# Side-chain replacements in a nanobody against FtsJ

The target is cell division protein FtsJ from Paenibacillaceae.

Target sequence: MINVYLDDLRPRPKGFKLARTVKQCLRLIKRNKVNILSLDYDLGFGSPSGFEVVAYMIRTRRFPKIIILHTANPFGRVRMYSALKQNKPEKVPLLVRPERIYLNFFN

Starting nanobody, numbered sequentially rather than by an antibody scheme: EVQLVESGGGLVQPGRSLTLSCAASGFSLSRSIMGWYRQAPGKQRELVAAIRKGATHYADSVKGRFTISRDNAKNSIYLQMNSLRPEDTALYYCAAMLPEDPFRQYWGQGTQVTVSS

In silico complex, binder last:
């Protein structure tokens, strides 16, 4: 079981496999059981967003044990959170980091 | 039916200002996230600014120059663009996302902003 961190710029967290693109992230998810999946939304100018990974999970019903949204983009965060909250299994926690930014756009 | 109608684009000289407007119908702004995206020729759309319930966000390239605002009575958002630069030249789109329907984003037709000598 692996942890996956999807981000085009930030350094790899300890204990995580790094994906810089949606394609790389989906490759890791297809080939492994995932414990923690941590997603950014903006993955560079001209690249598909992290929402494509959310759409993949929902379409295929393949979920990690834990989902983290670490994006600073409030449009993307609301979009990913809302899609996952409405569609994920109840047993799969959905966490937002940093939490303060999430509250500002959901209240 | 949700509709977004932009206005206020045009041709302006560098350093000048423009205000873009987006009138929304078919939903209330109070429950949505709204924003402005732009797309330069040959590039993908990028988020410029977003607003929900008074919380705002800006792309680094426009911070201090652009201001997003909302008028609930007119069900509209605005983008005040100051100190315009040639690199701000793009088709500007109003966008909305209703949290209850996150797979659907709503887009206006776009309004062209051209910053040129």
């Amino acid at each position: 079981m692996i942890n996956v961190y999807l981000d085009d710029l930030r350094p790899r967290p300890k204990g995580f496999k790094l994906a810089r693109t949606v394609k790389q992230c989906l490759r890791l998810i297809k080939r492994n059981k995932v414990n923690i999946l941590s997603l950014d939304y903006d993955l560079g100018f001209g690249s598909p967003s992290g929402f494509e990974v959310v759409a993949y999970m929902i379409r295929t019903r393949r979920f990690p044990k834990i989902i983290i949204l670490h994006t600073a983009n409030p449009f993307g965060r609301v979009r990913m959170y809302s899609a996952l909250k409405q569609n994920k299994p109840e047993k799969v926690p959905l966490l937002v980091r940093p939490e303060r930014i999430y509250l500002n756009f959901f209240n | 039916e949700v509709q977004l109608v932009e206005s206020g684009g045009g041709l302006v000289q560098p350093g000048r200002s423009l205000t873009l407007s987006c009138a929304a119908s078919g939903f209330s702004l109070s429950r949505s996230i709204m924003g402005w995206y732009r797309q330069a020729p040959g590039k993908q759309r990028e988020l410029v600014a977003a607003i929900r319930k008074g919380a705002t966000h800006y792309a680094d390239s426009v911070k201090g120059r652009f201001t997003i605002s909302r008028d609930n009575a007119k069900n509209s958002i605005y983008l005040q663009m100051n100190s315009l630069r040639p690199e701000d030249t793009a088709l500007y789109y109003c966008a909305a996302m209703l949290p209850e329907d996150p797979f659907r984003q709503y887009w206006g037709q776009g309004t062209q902003v051209t910053v040129s000598s």

All structures and outcomes here are computed predictions, unconfirmed by experiment.

## F103→E

The predicted effect of F103→E on target engagement is a large reduction. In the starting design, this CDR3 phenylalanine rests against target F51, A55, I58 and A83, all nonpolar helix residues. The mutant cannot be placed reliably on the target, plausibly because glutamate brings a charge to a surface that cannot compensate for its lost water. F103 stays.

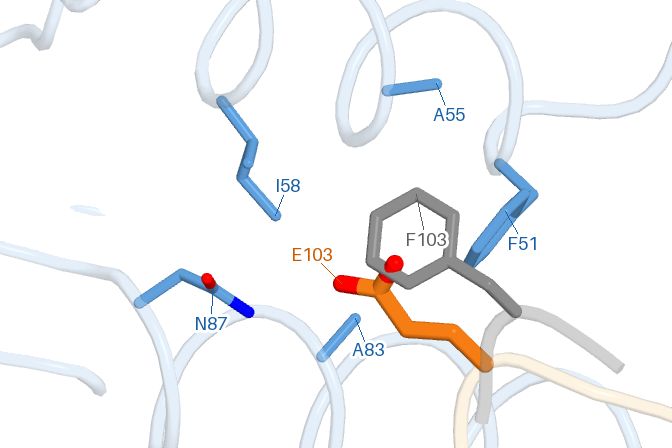
F103→E overlaid on the earlier pose, with the old side chain gray, the new one orange, and target F51, A55, I58 and A83 blue. The close-ups each come from a single predicted structure, whose polar contacts are dashed; the text counts only contacts that most of the models share.

## P102→D

The P102→D change is predicted to hurt binding badly. Proline, also in CDR3, lies against target R79, S82, A83 and Q86, and its backbone hydrogen-bonds to R79. Aspartate might seem a natural partner for that arginine, but no dependable binding arrangement emerges. The proline ring probably holds the loop in a useful shape, and it is retained.

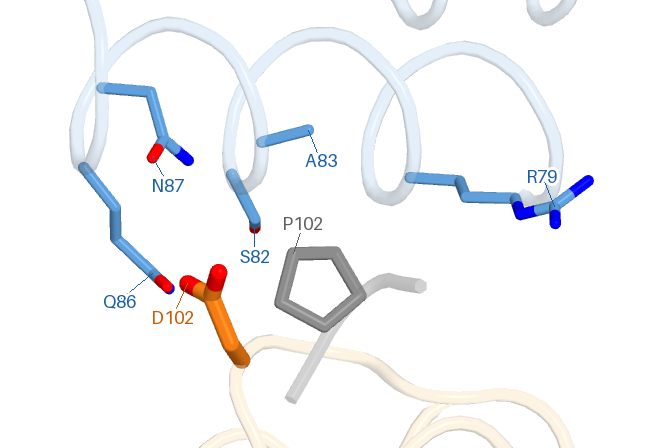
P102→D overlaid on the earlier pose, beside target R79, S82, A83 and Q86.

## A95→L

Were the binder to take on A95→L, the expected result would be better binding. Both side chains contact target F75 from the base of CDR3, but the larger leucine likely covers the ring more fully. Elsewhere, binder Y37 gains a hydrogen bond to target N73, and binder A50 meets target P74. In exchange, binder M97 leaves target F75, and binder Q105 loses its hydrogen bond to target R79. This mutant becomes the best design so far.

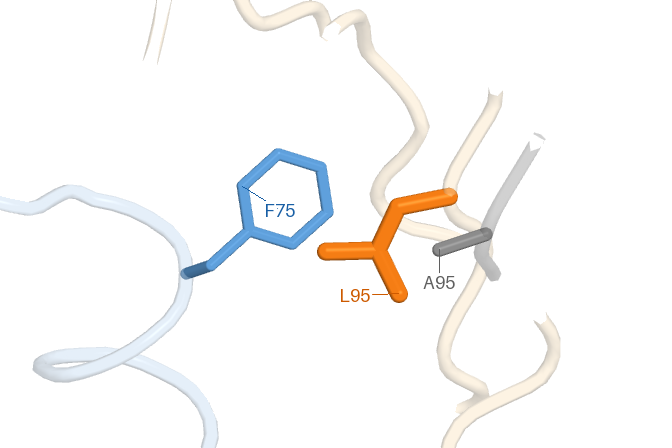
A95→L beside target F75.

## R52→S

Introducing R52→S is predicted to leave binding about the same. The CDR2 arginine touches target F105 and hydrogen-bonds to its backbone, whereas serine keeps only the touch. Binder H57 also leaves target F105, while the backbone of binder P99 gains a hydrogen bond to target S82. The arginine's bond therefore seems dispensable, or easily offset. The design keeps R52.

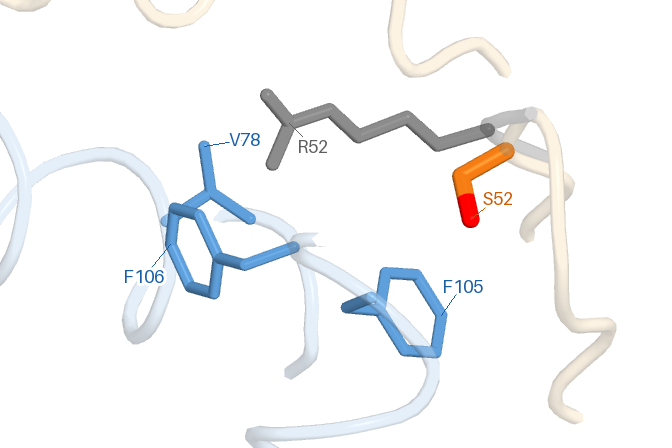
R52→S with target V78, F105 and F106.

## P102→T

P102→T against the best design so far gives a large predicted advantage to the existing design. Proline's contacts along the target helix, from R79 to Q86, give way to an uncertain placement of the whole binder. Since neutral threonine fails as aspartate does, losing the ring's shape and rigidity is a likelier cause than charge alone. P102 stays.

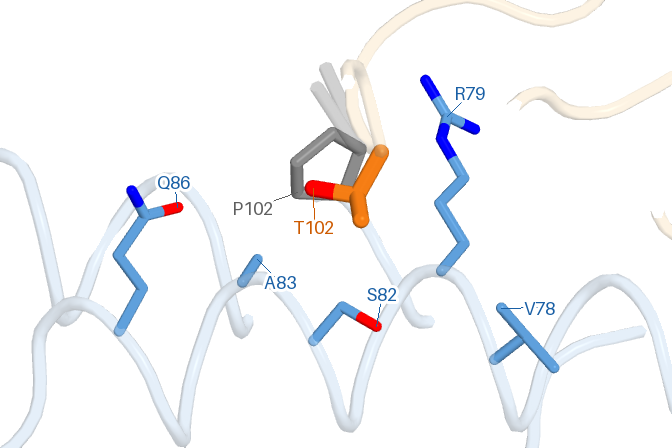
P102→T with target V78, R79, S82, A83 and Q86.

## A50→Y

The modelled effect of A50→Y is sharply reduced engagement. This CDR2 alanine sits directly against target P74 and F75, and the tyrosine mutant has no trustworthy pose. Where a methyl group already reaches the target, there is probably no room for an aromatic ring. A50 is kept.

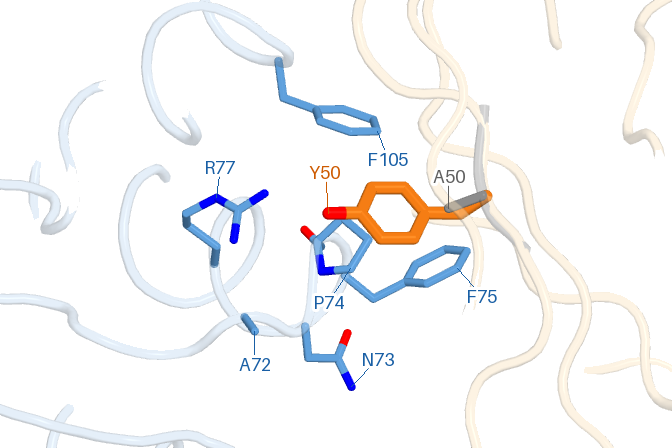
A50→Y overlaid on the earlier pose, near target N73, P74, F75 and F105.

## Q105→M

The Q105→M change helps predicted binding. In the best design so far, this CDR3 glutamine leans on target R79 without hydrogen-bonding to it. Methionine keeps the contact and may better suit the hydrocarbon stretch of the arginine side chain. Binder F103 also gains a backbone hydrogen bond to target R79, though it loses touch with target A83. M105 is carried forward with L95.

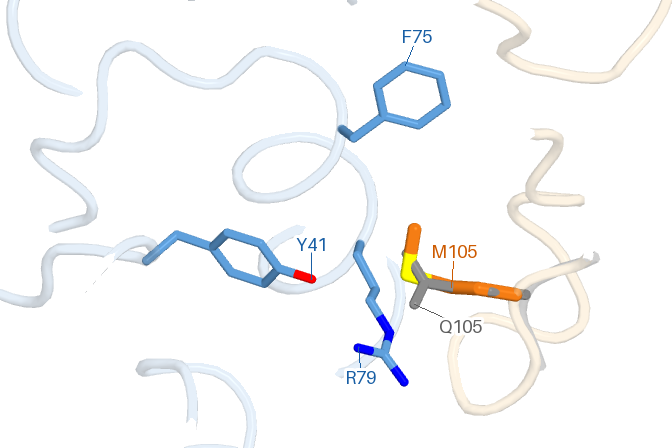
Q105→M with target Y41, F75 and R79.

## F103→E alongside L95 and M105

Were the updated binder to take on F103→E, the result would again be a large predicted loss of binding. This time there is a pose to inspect: glutamate keeps the backbone hydrogen bond to target R79 and touches A83, but gives up target F51 and A55.

The rest of the interface shifts too. Binder Y37 trades target F75 for a hydrogen bond to target D42, while binder M97 and M105 reach target F75 and Y41, respectively. Binder I33 loses target P74, and binder P99 loses its bond to target Q86. The new contacts apparently cannot make up for the lost nonpolar packing, and F103 remains.

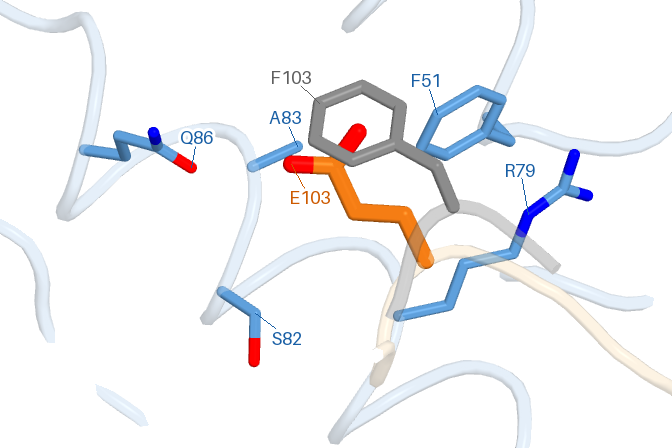
F103→E with the earlier binder overlaid on the new pose, near target F51, R79 and A83.

## M97→V

Introducing M97→V is expected to raise binding. This CDR3 methionine contacts target V78 and R79, whereas valine contacts F75 and R79. Binder F103 also picks up target I58. A compact, branched side chain may let the loop settle more closely, so a smaller residue need not mean poorer packing. V97 joins the best design so far.

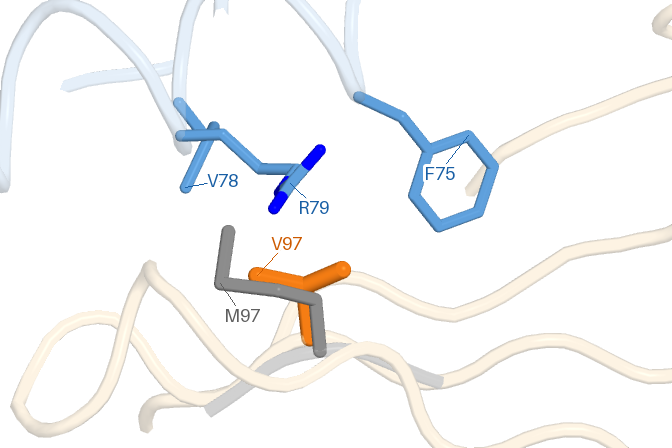
M97→V with target F75, V78 and R79.

## I33→L

Comparing I33→L with the best design so far, predicted binding favors the existing design. Both CDR1 side chains touch target P74, F75, V78 and F105, and binder P102 even gains contact with target Q86. The contacts do not explain the decline, although isoleucine's branching may fit better. I33 stays.

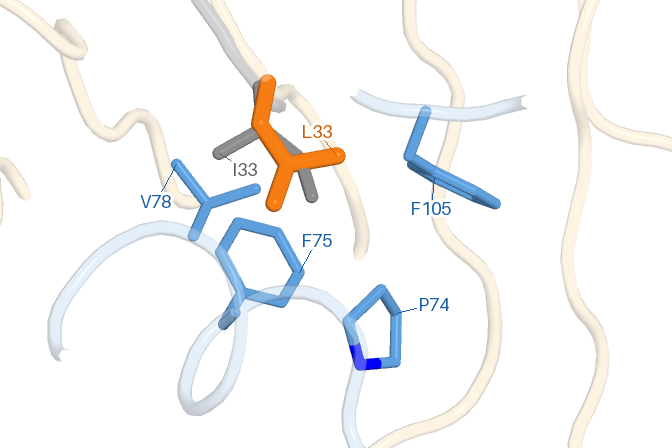
I33→L among target P74, F75, V78 and F105.

## A55→Q

With binder A55→Q, computed target engagement is comparable to the best design so far. The CDR2 alanine rests on target N104 and F105, while glutamine finds no lasting partner. Binder I33 and R52 also let go of target F105, and R52 meets target V78 instead. This suggests that contacts around target F105 are fairly negotiable. The replacement is not adopted.

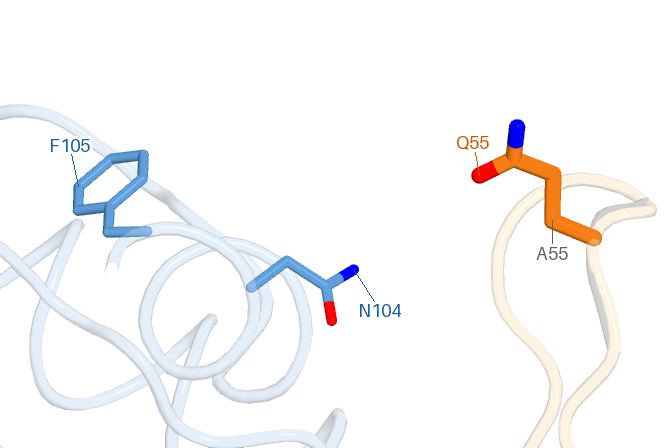
Binder A55→Q beside target N104 and F105.

## G35→H

The G35→H change severely hurts predicted binding. This CDR1 glycine only grazes target F75, and with histidine the binder has no convincing placement. Glycine's lack of a side chain probably leaves space that the target ring or neighboring binder residues need. G35 is retained.

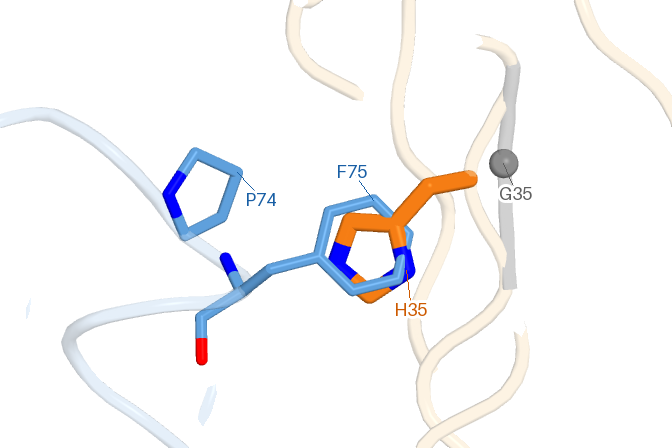
G35→H overlaid on the earlier pose, beside target P74 and F75.

## I33→D

Were the binder to take on I33→D, the expected result would be a steep loss of binding. Isoleucine's contacts with target P74, F75, V78 and F105 are all nonpolar, and the aspartate mutant yields no reliable complex. Together with the leucine result, this suggests that the site is sensitive to shape and far less tolerant of charge. I33 remains.

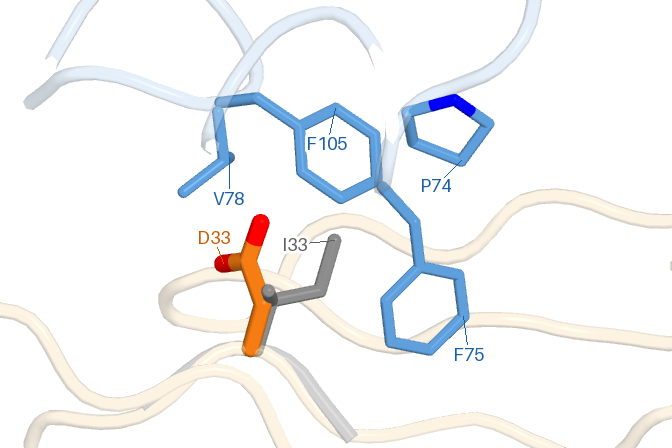
I33→D overlaid on the earlier pose, among target P74, F75, V78 and F105.

## F103→R

Introducing F103→R is predicted to lower binding greatly. Arginine preserves the contact with target F51 and the backbone hydrogen bond to target R79, but loses target A55, I58 and A83. Both signs of charge fare poorly here, which points to a need for nonpolar bulk. F103 is kept.

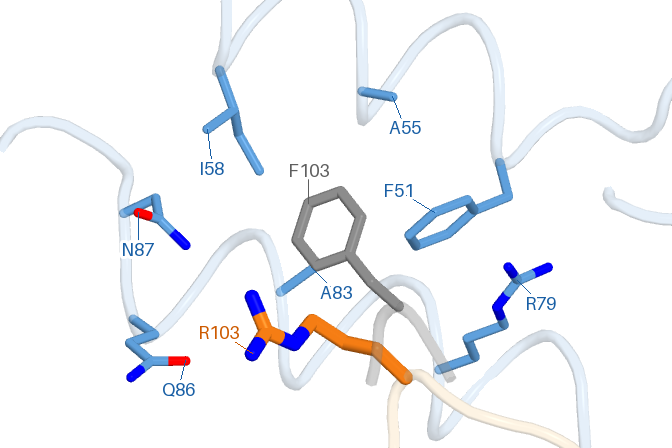
F103→R with target F51, A55, I58, R79 and A83.

## H57→M

H57→M against the best design so far gives the predicted advantage to the existing design. Histidine and methionine both contact target P74 and F105 from CDR2, so the contacts offer no explanation. The flat histidine ring may simply sit better than a flexible chain. H57 stays.

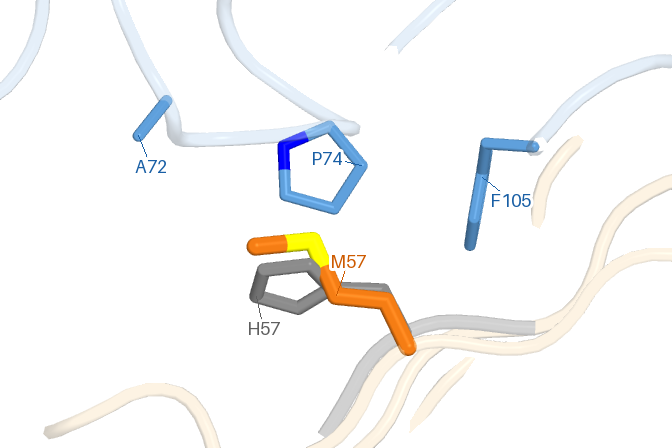
H57→M with target A72, P74 and F105.

## E100→H

With E100→H, predicted engagement is comparable to the best design so far. Either CDR3 residue only brushes target Q86, which may explain the tolerance. As with A55→Q, binder I33 and R52 release target F105 and R52 meets target V78, at no evident net cost. E100 is retained.

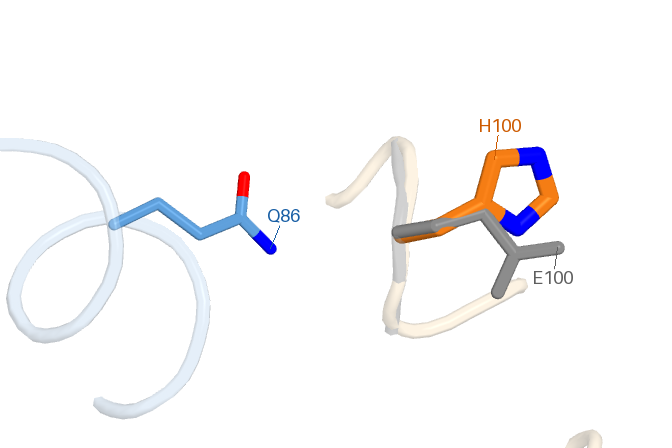
E100→H beside target Q86.

## The resulting design

The best design overall carries A95→L, M97→V and Q105→M. It has a confidently modelled interface and is predicted to bind far better than the start.

Final sequence: EVQLVESGGGLVQPGRSLTLSCAASGFSLSRSIMGWYRQAPGKQRELVAAIRKGATHYADSVKGRFTISRDNAKNSIYLQMNSLRPEDTALYYCLAVLPEDPFRMYWGQGTQVTVSS

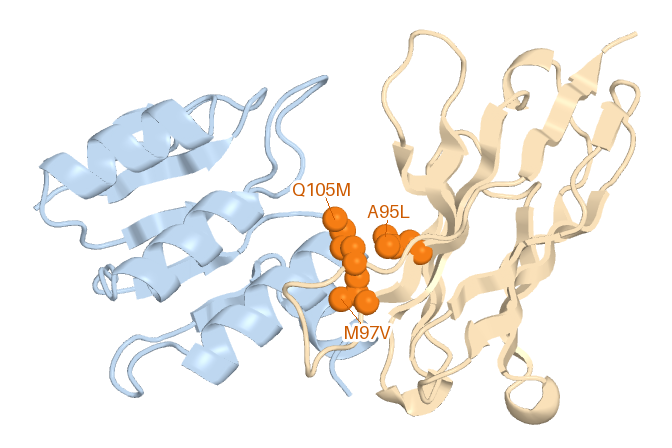
The final complex, with the target pale blue, the binder pale orange and the side chains that differ from the start as orange spheres.

## What this target wants from a binder

The predictions favor a closely fitted, largely nonpolar surface around target P74 and F75. On the binder, that means isoleucine at 33, leucine at 95 and valine at 97, with histidine preferred over methionine at 57. Binder G35 and A50 are best left small.

In CDR3, the predictions favor F103 against the target's F51, A55, I58 and A83 patch, and a rigid P102 along the neighboring helix. Both offer backbone hydrogen bonds to target R79, beside which binder position 105 does better with methionine than glutamine. Binder positions 52, 55 and 100 tolerate the replacements tried, without predicted gain. The changes to avoid are charge at binder 33 or 103, bulky rings at 35 or 50, and loss of the proline at 102.